Engineer: The target is a phasin domain-containing protein from Rhodobacterales: MAENATDRTPGLLAEALKPLQSTLLFNPMFKPQVEQFWNVQERILDEAELFARHWFERRHEATRTALDAARTAVSGEPLEPAAAMEAFSEWRRHSAERIAEDGREWFGMMSRCASYASKTEAEAVGEAAEEAVKITNKATKPVQSEPV

The starting design is an 84-residue minibinder: DDDDEEKLFEIAEMLLEEMVDFSKDMIKVLKKNGLNSSKLEKAMEKLKKSAEKAKKDGDPEAVLDAIVAHMVDLDFLSFEVFVV

The two are predicted to dock like this:
């Protein structure tokens, strides 16, 4: 058996490299926590894309329907002030609804994105707070009822 | 037709007054909530100036064009209010 012939040099290098191999195998880039961090970033990008798409859709609708209201204002025979006022009033109502939706979507998106970002910070702050309580409790010893 | 042009000016004046009043109300709401109203204030002044020029030129369609441009600017305001 050639067991003794191969173990001197490879064995020494293998033993010297074991700590490095273990470190490389536990590279933070492969940990689930690192992957979750990048997944959070992708969620934020998805939120921004969805908001931008809906915002532009609403702006296209606003522009198209403003032109339609203008056409209504000049298309009657005879021209009717009441018809023009109604068309512009309807456009204004829909504009207010679009702007309200813009606001709801924006603040909803910001709230969700802040939640994605702050879960790890909240956990870290919570752990630090628990440690501070433990230190404070040791330093101040609970007050005991005095024996009589 | 002279009657049609005069009627179109009447319509444009009614719409202009309504849009100026709406813009003033919106400015009050923005200020009350601590939001930036300066873009809407400037847009309202541009509307007034454009409409006055179009009236002097005898061009009621230009008054309506100024009103439509302002309507679109108002709708785009959300970008300036929420995002920026």
């Amino acid at each position: 058996m050639a067991e003794n012939a191969t173990d001197r040099t490879p064995g020494l290098l293998a033993e010297a490299l074991k700590p490095l191999q273990s470190t490389l195998l536990f590279n933070p880039m492969f940990k689930p926590q690192v992957e979750q961090f990048w997944n959070v970033q992708e969620r934020i990008l998805d939120e921004a894309e969805l908001f931008a798409r809906h915002w532009f859709e609403r702006r296209h609708e606003a522009t198209r329907t403003a032109l339609d209201a203008a056409r209504t204002a000049v298309s009657g025979e005879p021209l009717e002030p009441a018809a023009a006022m109604e068309a512009f009033s309807e456009w204004r109502r829909h504009s207010a609804e679009r702007i309200a939706e813009d606001g709801r979507e924006w603040f909803g998106m910001m709230s969700r994105c802040a939640s994605y970002a702050s879960k790890t910070e909240a956990e870290a702050v919570g752990e630090a707070a628990e440690e501070a309580v433990k230190i404070t409790n040791k330093a101040t010893k609970p007050v005991q009822s005095e024996p009589v | 037709d002279d009657d049609d042009e005069e009627k179109l000016f009447e319509i444009a004046e009614m719409l202009l007054e309504e849009m100026v009043d709406f813009s003033k109300d919106m400015i009050k709401v923005l200020k009350k909530n601590g939001l930036n109203s300066s873009k809407l204030e400037k847009a309202m002044e541009k509307l007034k100036k454009s409409a006055e020029k179009a009236k002097k030129d005898g061009d009621p369609e230009a008054v309506l064009d100024a009103i439509v441009a302002h309507m679109v600017d108002l709708d785009f305001l959300s970008f300036e209010v929420f995002v920026v």

Where do they meet?

Analyst: The binder's helix 1 runs past the target's loop residue L79 and along P81, M85, F88 and R92. Helix 3 lies against the target's aromatic F51, W55, W91 and W106 and its charged R59, R98 and D102. All structures and effects here come from computer prediction, not measurement.

Engineer: What does V83F do, near the end of helix 3?

Analyst: Predicted binding is about unchanged. Valine already contacts the target's F51 and W106, and phenylalanine adds W55. However, hydrogen bonds from binder S78 to target R59 and from binder F82 to target W106 disappear, perhaps cancelling the gain. V83 stays.

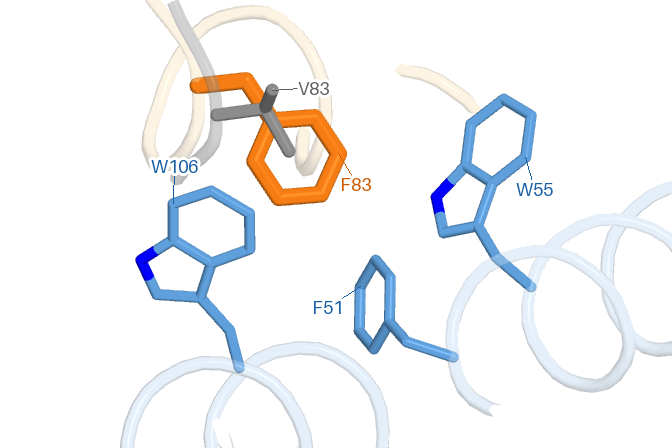
V83F beside target F51, W55 and W106, with the old side chain gray, the new one orange and target residues blue. In every panel, a dashed line is a polar contact in that particular model; the text counts only contacts that most of the models share.

Engineer: And F76L, in the same helix?

Analyst: That candidate is predicted to bind more weakly. Phenylalanine rests against the target's W55 and R59, whereas leucine keeps only W55. A flat ring probably suits the arginine's long side chain better, so F76 is retained.

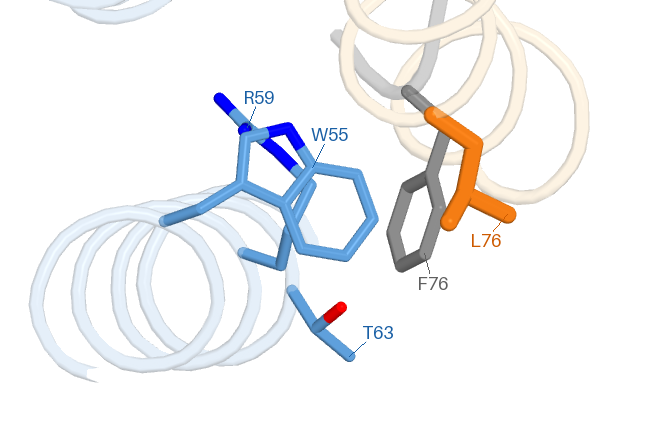
F76L with target W55, R59 and T63.

Engineer: How does D4R fare, at the start of helix 1?

Analyst: Predicted binding is improved. Aspartate only grazes the target's L79. Arginine lies against it, forms a salt bridge with target E77 and hydrogen bonds to the backbone of target V74 and G76. A long, positive side chain seems well matched to this acidic loop, even though binder S78 loses its hydrogen bond to target R59. D4R becomes the running best.

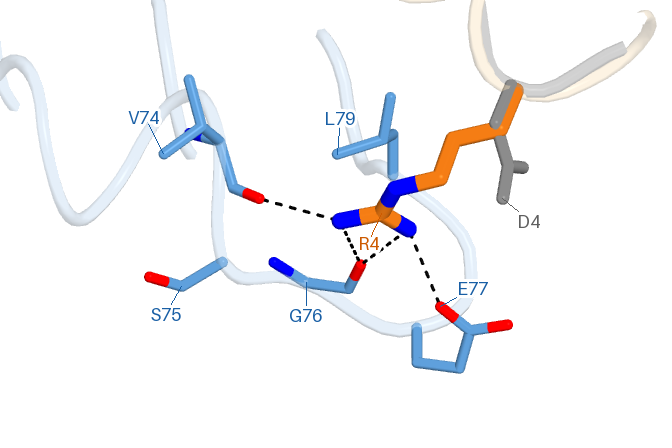
D4R near target V74, S75, G76, E77 and L79, with the old binder overlaid on the new pose.

Engineer: What about L74M in helix 3?

Analyst: It makes no real difference to predicted binding. Leucine and methionine both just brush the target's I99, so the interface gains nothing and L74 stays.

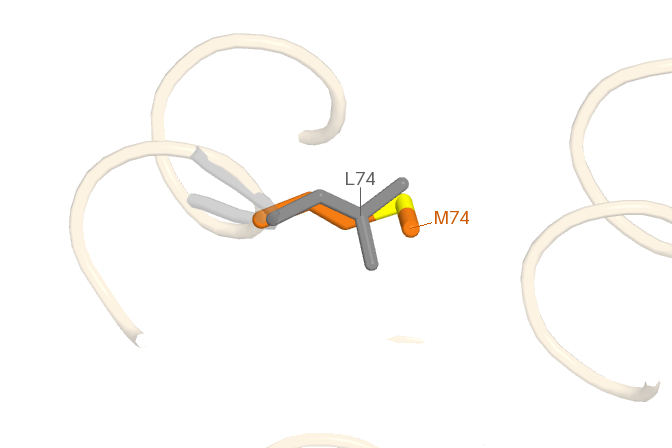
L74M, with no target residue near enough to draw.

Engineer: What follows from M14E in helix 1?

Analyst: The candidate is predicted to bind more tightly. Methionine contacts the target's P81 and M85, while glutamate keeps only M85 and forms no salt bridge. Elsewhere, binder V72 picks up target T63. These contacts don't readily explain the gain, but M14E joins D4R in the running best.

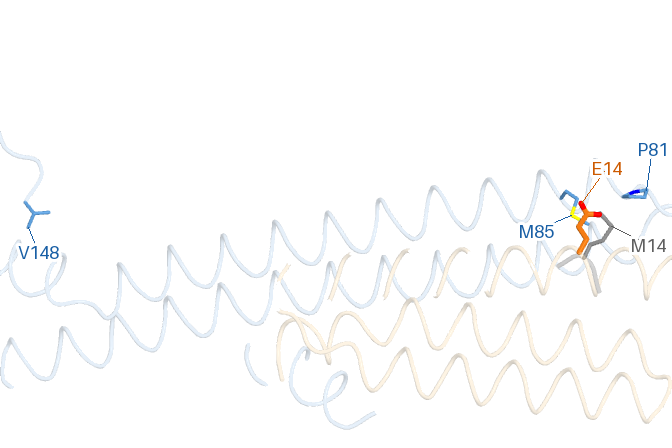
M14E with target P81, M85 and V148.

Engineer: D75E keeps the charge and lengthens a helix 3 side chain. What happens?

Analyst: Predicted binding improves. Aspartate already forms salt bridges with the target's R59 and R98, hydrogen bonds to S95 and, through a backbone group, to R59, and touches A62 and W91. Glutamate preserves all that while fitting closely against R59, S95 and R98. The extra carbon probably fills this space better without sacrificing the charge pairing. Binder F22 also gains target S95, though binder V72 and S78 lose contacts. The running best is now D4R/M14E/D75E.

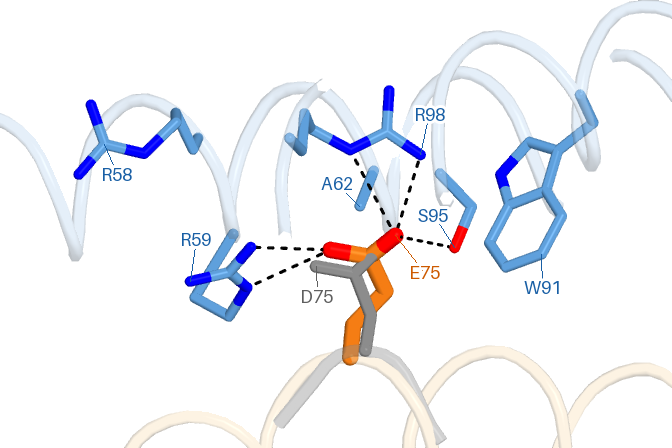
D75E among target R58, R59, A62, W91, S95 and R98.

Engineer: How about M19L, back in helix 1?

Analyst: Here predicted binding is reduced. Methionine lies along the target's R92, but leucine meets F88 instead. Binder L64 also loses target A73, and binder E75 sits less closely against target R98. The branched side chain may shift how the helices settle, and M19 is kept.

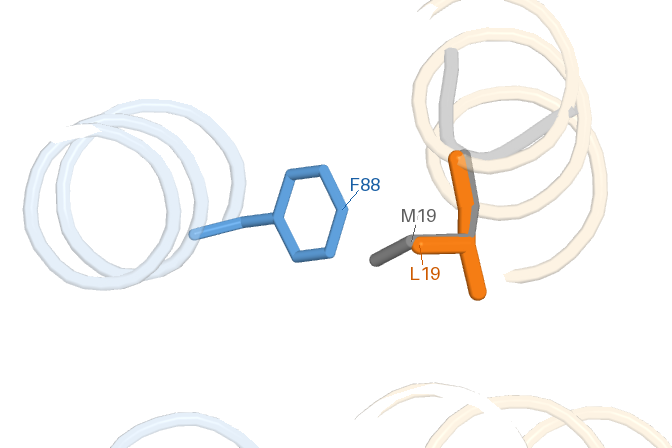
M19L near target F88, with the old binder overlaid on the new pose.

Engineer: And the same substitution farther along, M26L?

Analyst: Predicted binding stays about level. Methionine rests on the target's I99, which leucine only skims, suggesting that this contact contributes little. The running best keeps M26.

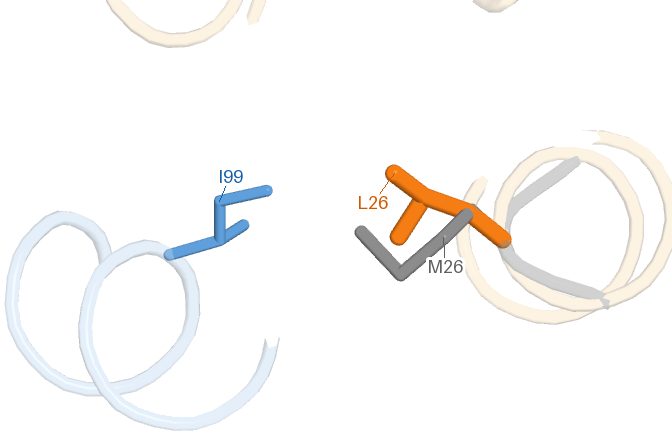
M26L beside target I99.

Engineer: What does M71Y do in helix 3?

Analyst: It is predicted to bind much more weakly. Methionine fits among the target's A66, F88 and W91. Tyrosine retains both aromatics and hydrogen bonds to target R92, but gives up A66. Binder M19, F22 and L64 also lose contact with target R92, S95 and A73, respectively. The rigid ring probably disturbs the surrounding fit more than a hydrogen bond can repay, so M71 stays.

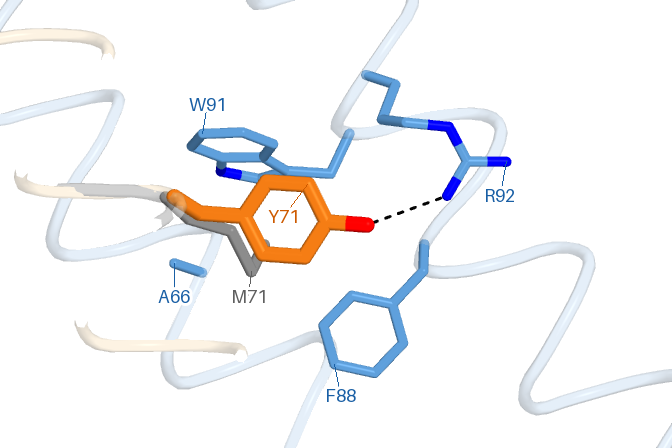
M71Y with target A66, F88, W91 and R92.

Engineer: What comes of E80F, also in helix 3?

Analyst: The binding prediction is essentially unchanged. Neither glutamate nor phenylalanine makes a consistent contact with the target, so the added hydrophobic surface appears to go unused. E80 remains.

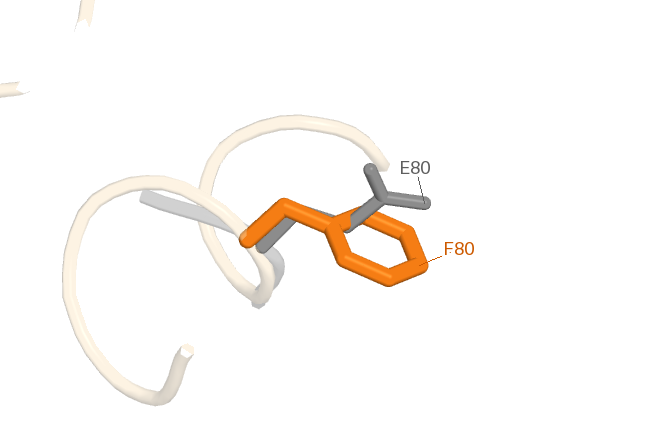
E80F, with no target residue close enough to show.

Engineer: And nearby F82I?

Analyst: Weaker binding is predicted. Phenylalanine spans the target's I99, D102, G103, W106 and F107, with a backbone hydrogen bond to W106. Isoleucine loses I99, D102 and that bond. Other binder residues gain or lose contacts, but the likeliest explanation is that the smaller side chain cannot cover this broad patch. F82 is retained.

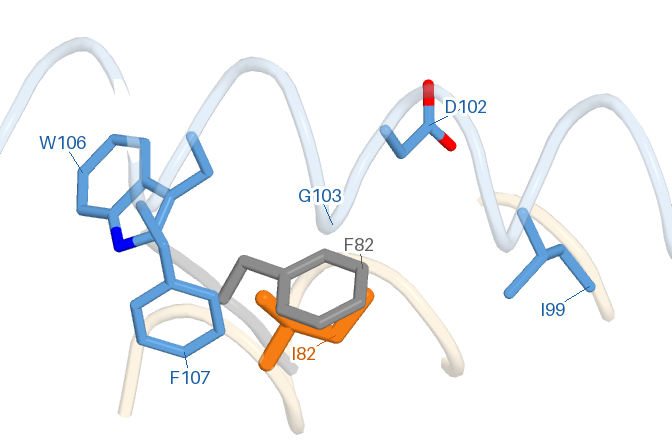
F82I against target I99, D102, G103, W106 and F107.

Engineer: Does K7R in helix 1 change anything?

Analyst: Predicted binding hardly moves. Lysine leans on the target's L79, while arginine makes only glancing contact with L79 and P81. Neither forms a salt bridge, so arginine has no evident advantage here, and K7 stays.

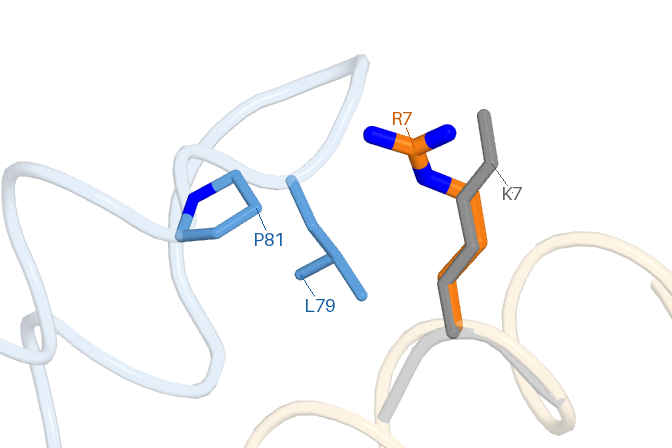
K7R beside target L79 and P81.

Engineer: What about F22I, later in that helix?

Analyst: Predicted binding is greatly reduced. Phenylalanine covers the target's R92, S95 and A96, but isoleucine reaches only R92. Despite some new helix 3 contacts, binder M19 loses target R92, binder L64 loses target A73, and binder E75 loses its backbone hydrogen bond to target R59. The ring seems to help seat the wider interface, and the running best keeps it.

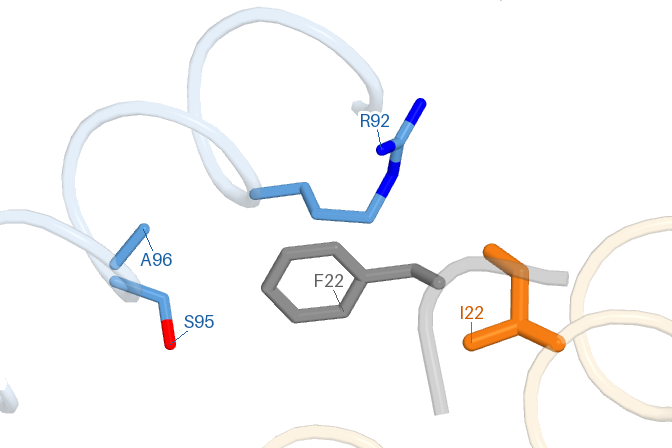
F22I with target R92, S95 and A96.

Engineer: How does the shorter acid in E18D fare?

Analyst: The candidate is predicted to bind about as tightly as the running best. Aspartate gives up glutamate's close fit against the target's M85 and R92 but preserves the salt bridge to R92. Charge may matter more than length at this position. E18 stays.

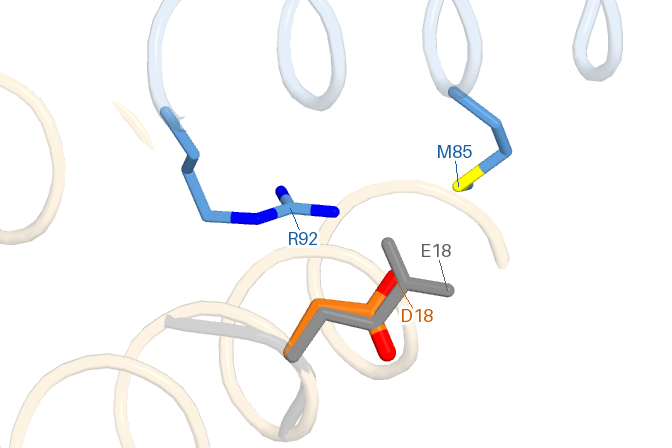
E18D near target M85 and R92.

Engineer: And L64T in helix 3?

Analyst: Predicted binding drops sharply. Leucine contacts the target's A73, whereas threonine touches V74 instead, and binder F22 loses target S95. A short, polar side chain probably suits this nonpolar surface poorly, although so modest a contact change doesn't fully explain so large a loss. L64 is kept.

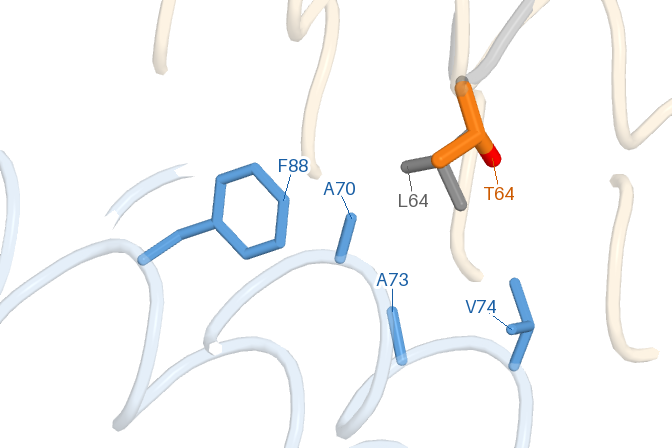
L64T with target A70, A73, V74 and F88.

Engineer: What happens with R4D, which restores the starting residue?

Analyst: That candidate is predicted to bind more weakly. The salt bridge to target E77 and the hydrogen bonds to the backbone of target V74 and G76 vanish, leaving a faint touch on L79. Arginine thus appears to help even with M14E and D75E present, and R4 stays.

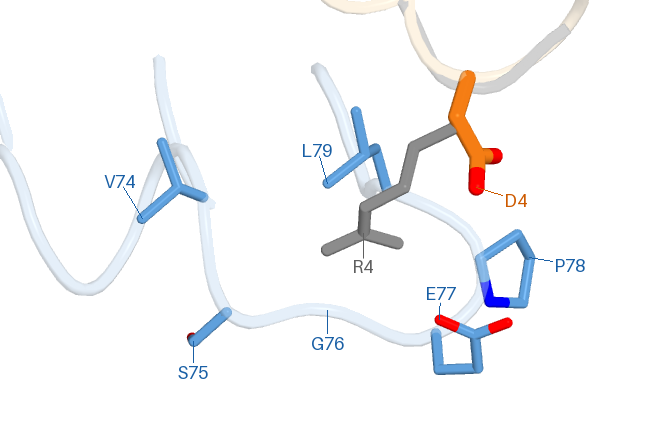
R4D beside target V74, S75, G76, E77, P78 and L79.

Engineer: What about M71L in helix 3?

Analyst: Predicted binding is much reduced. Like tyrosine, leucine keeps the target's F88 and W91 but misses A66. Binder F22 and L64 again lose contacts, and binder I67 loses target F88, which gains at binder V72 and F79 do not offset. Since both a ring and a branched chain fare badly, methionine's slender, flexible shape probably matters. M71 remains.

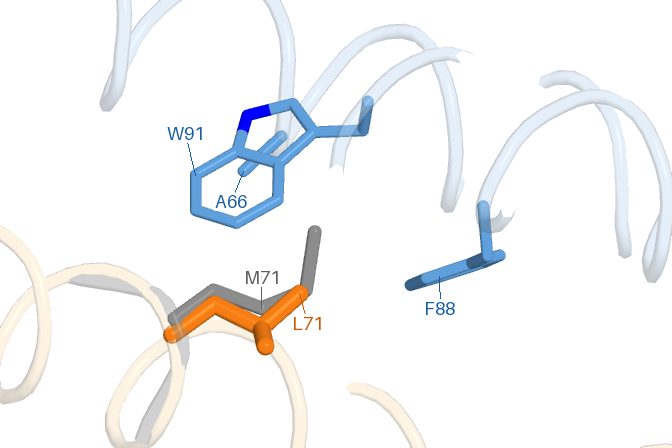
M71L among target A66, F88 and W91.

Engineer: Which design comes out best overall?

Analyst: D4R/M14E/D75E, which is predicted to bind far more tightly than the starting design, with a confidently modelled interface. Its sequence is: DDDREEKLFEIAEELLEEMVDFSKDMIKVLKKNGLNSSKLEKAMEKLKKSAEKAKKDGDPEAVLDAIVAHMVDLEFLSFEVFVV

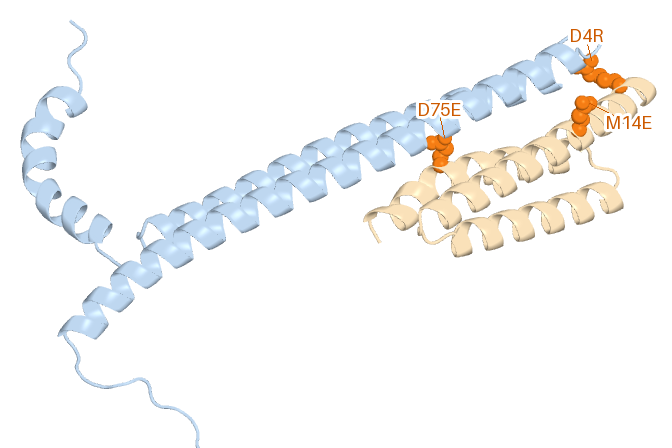
The final complex, with the target pale blue, the binder pale orange and the side chains that differ from the start as orange spheres.

Engineer: So what does this target want from a binder?

Analyst: The predictions favor a closely fitted hydrophobic surface supported by well-placed charges. The binder positions most sensitive to substitution call for methionine at 71, against target A66, F88 and W91; phenylalanine at 22, over target R92, S95 and A96; and leucine at 64, by target A73. Phenylalanine is also preferred at binder 76 and 82, facing the target's W55 and W106 patches, as is methionine at 19.

For charge, they favor arginine at binder 4, reaching the target's E77 loop, and glutamate at 75, bridging target R59 and R98. Either acid serves at binder 18, opposite target R92, and glutamate is favored at 14 for unclear reasons.

They disfavor replacing those phenylalanines with smaller branched residues, reshaping the methionines at binder 19 and 71, and placing threonine at 64 or aspartate at 4. The substitutions tried at binder 7, 26, 74, 80 and 83 are tolerated but bring no predicted gain.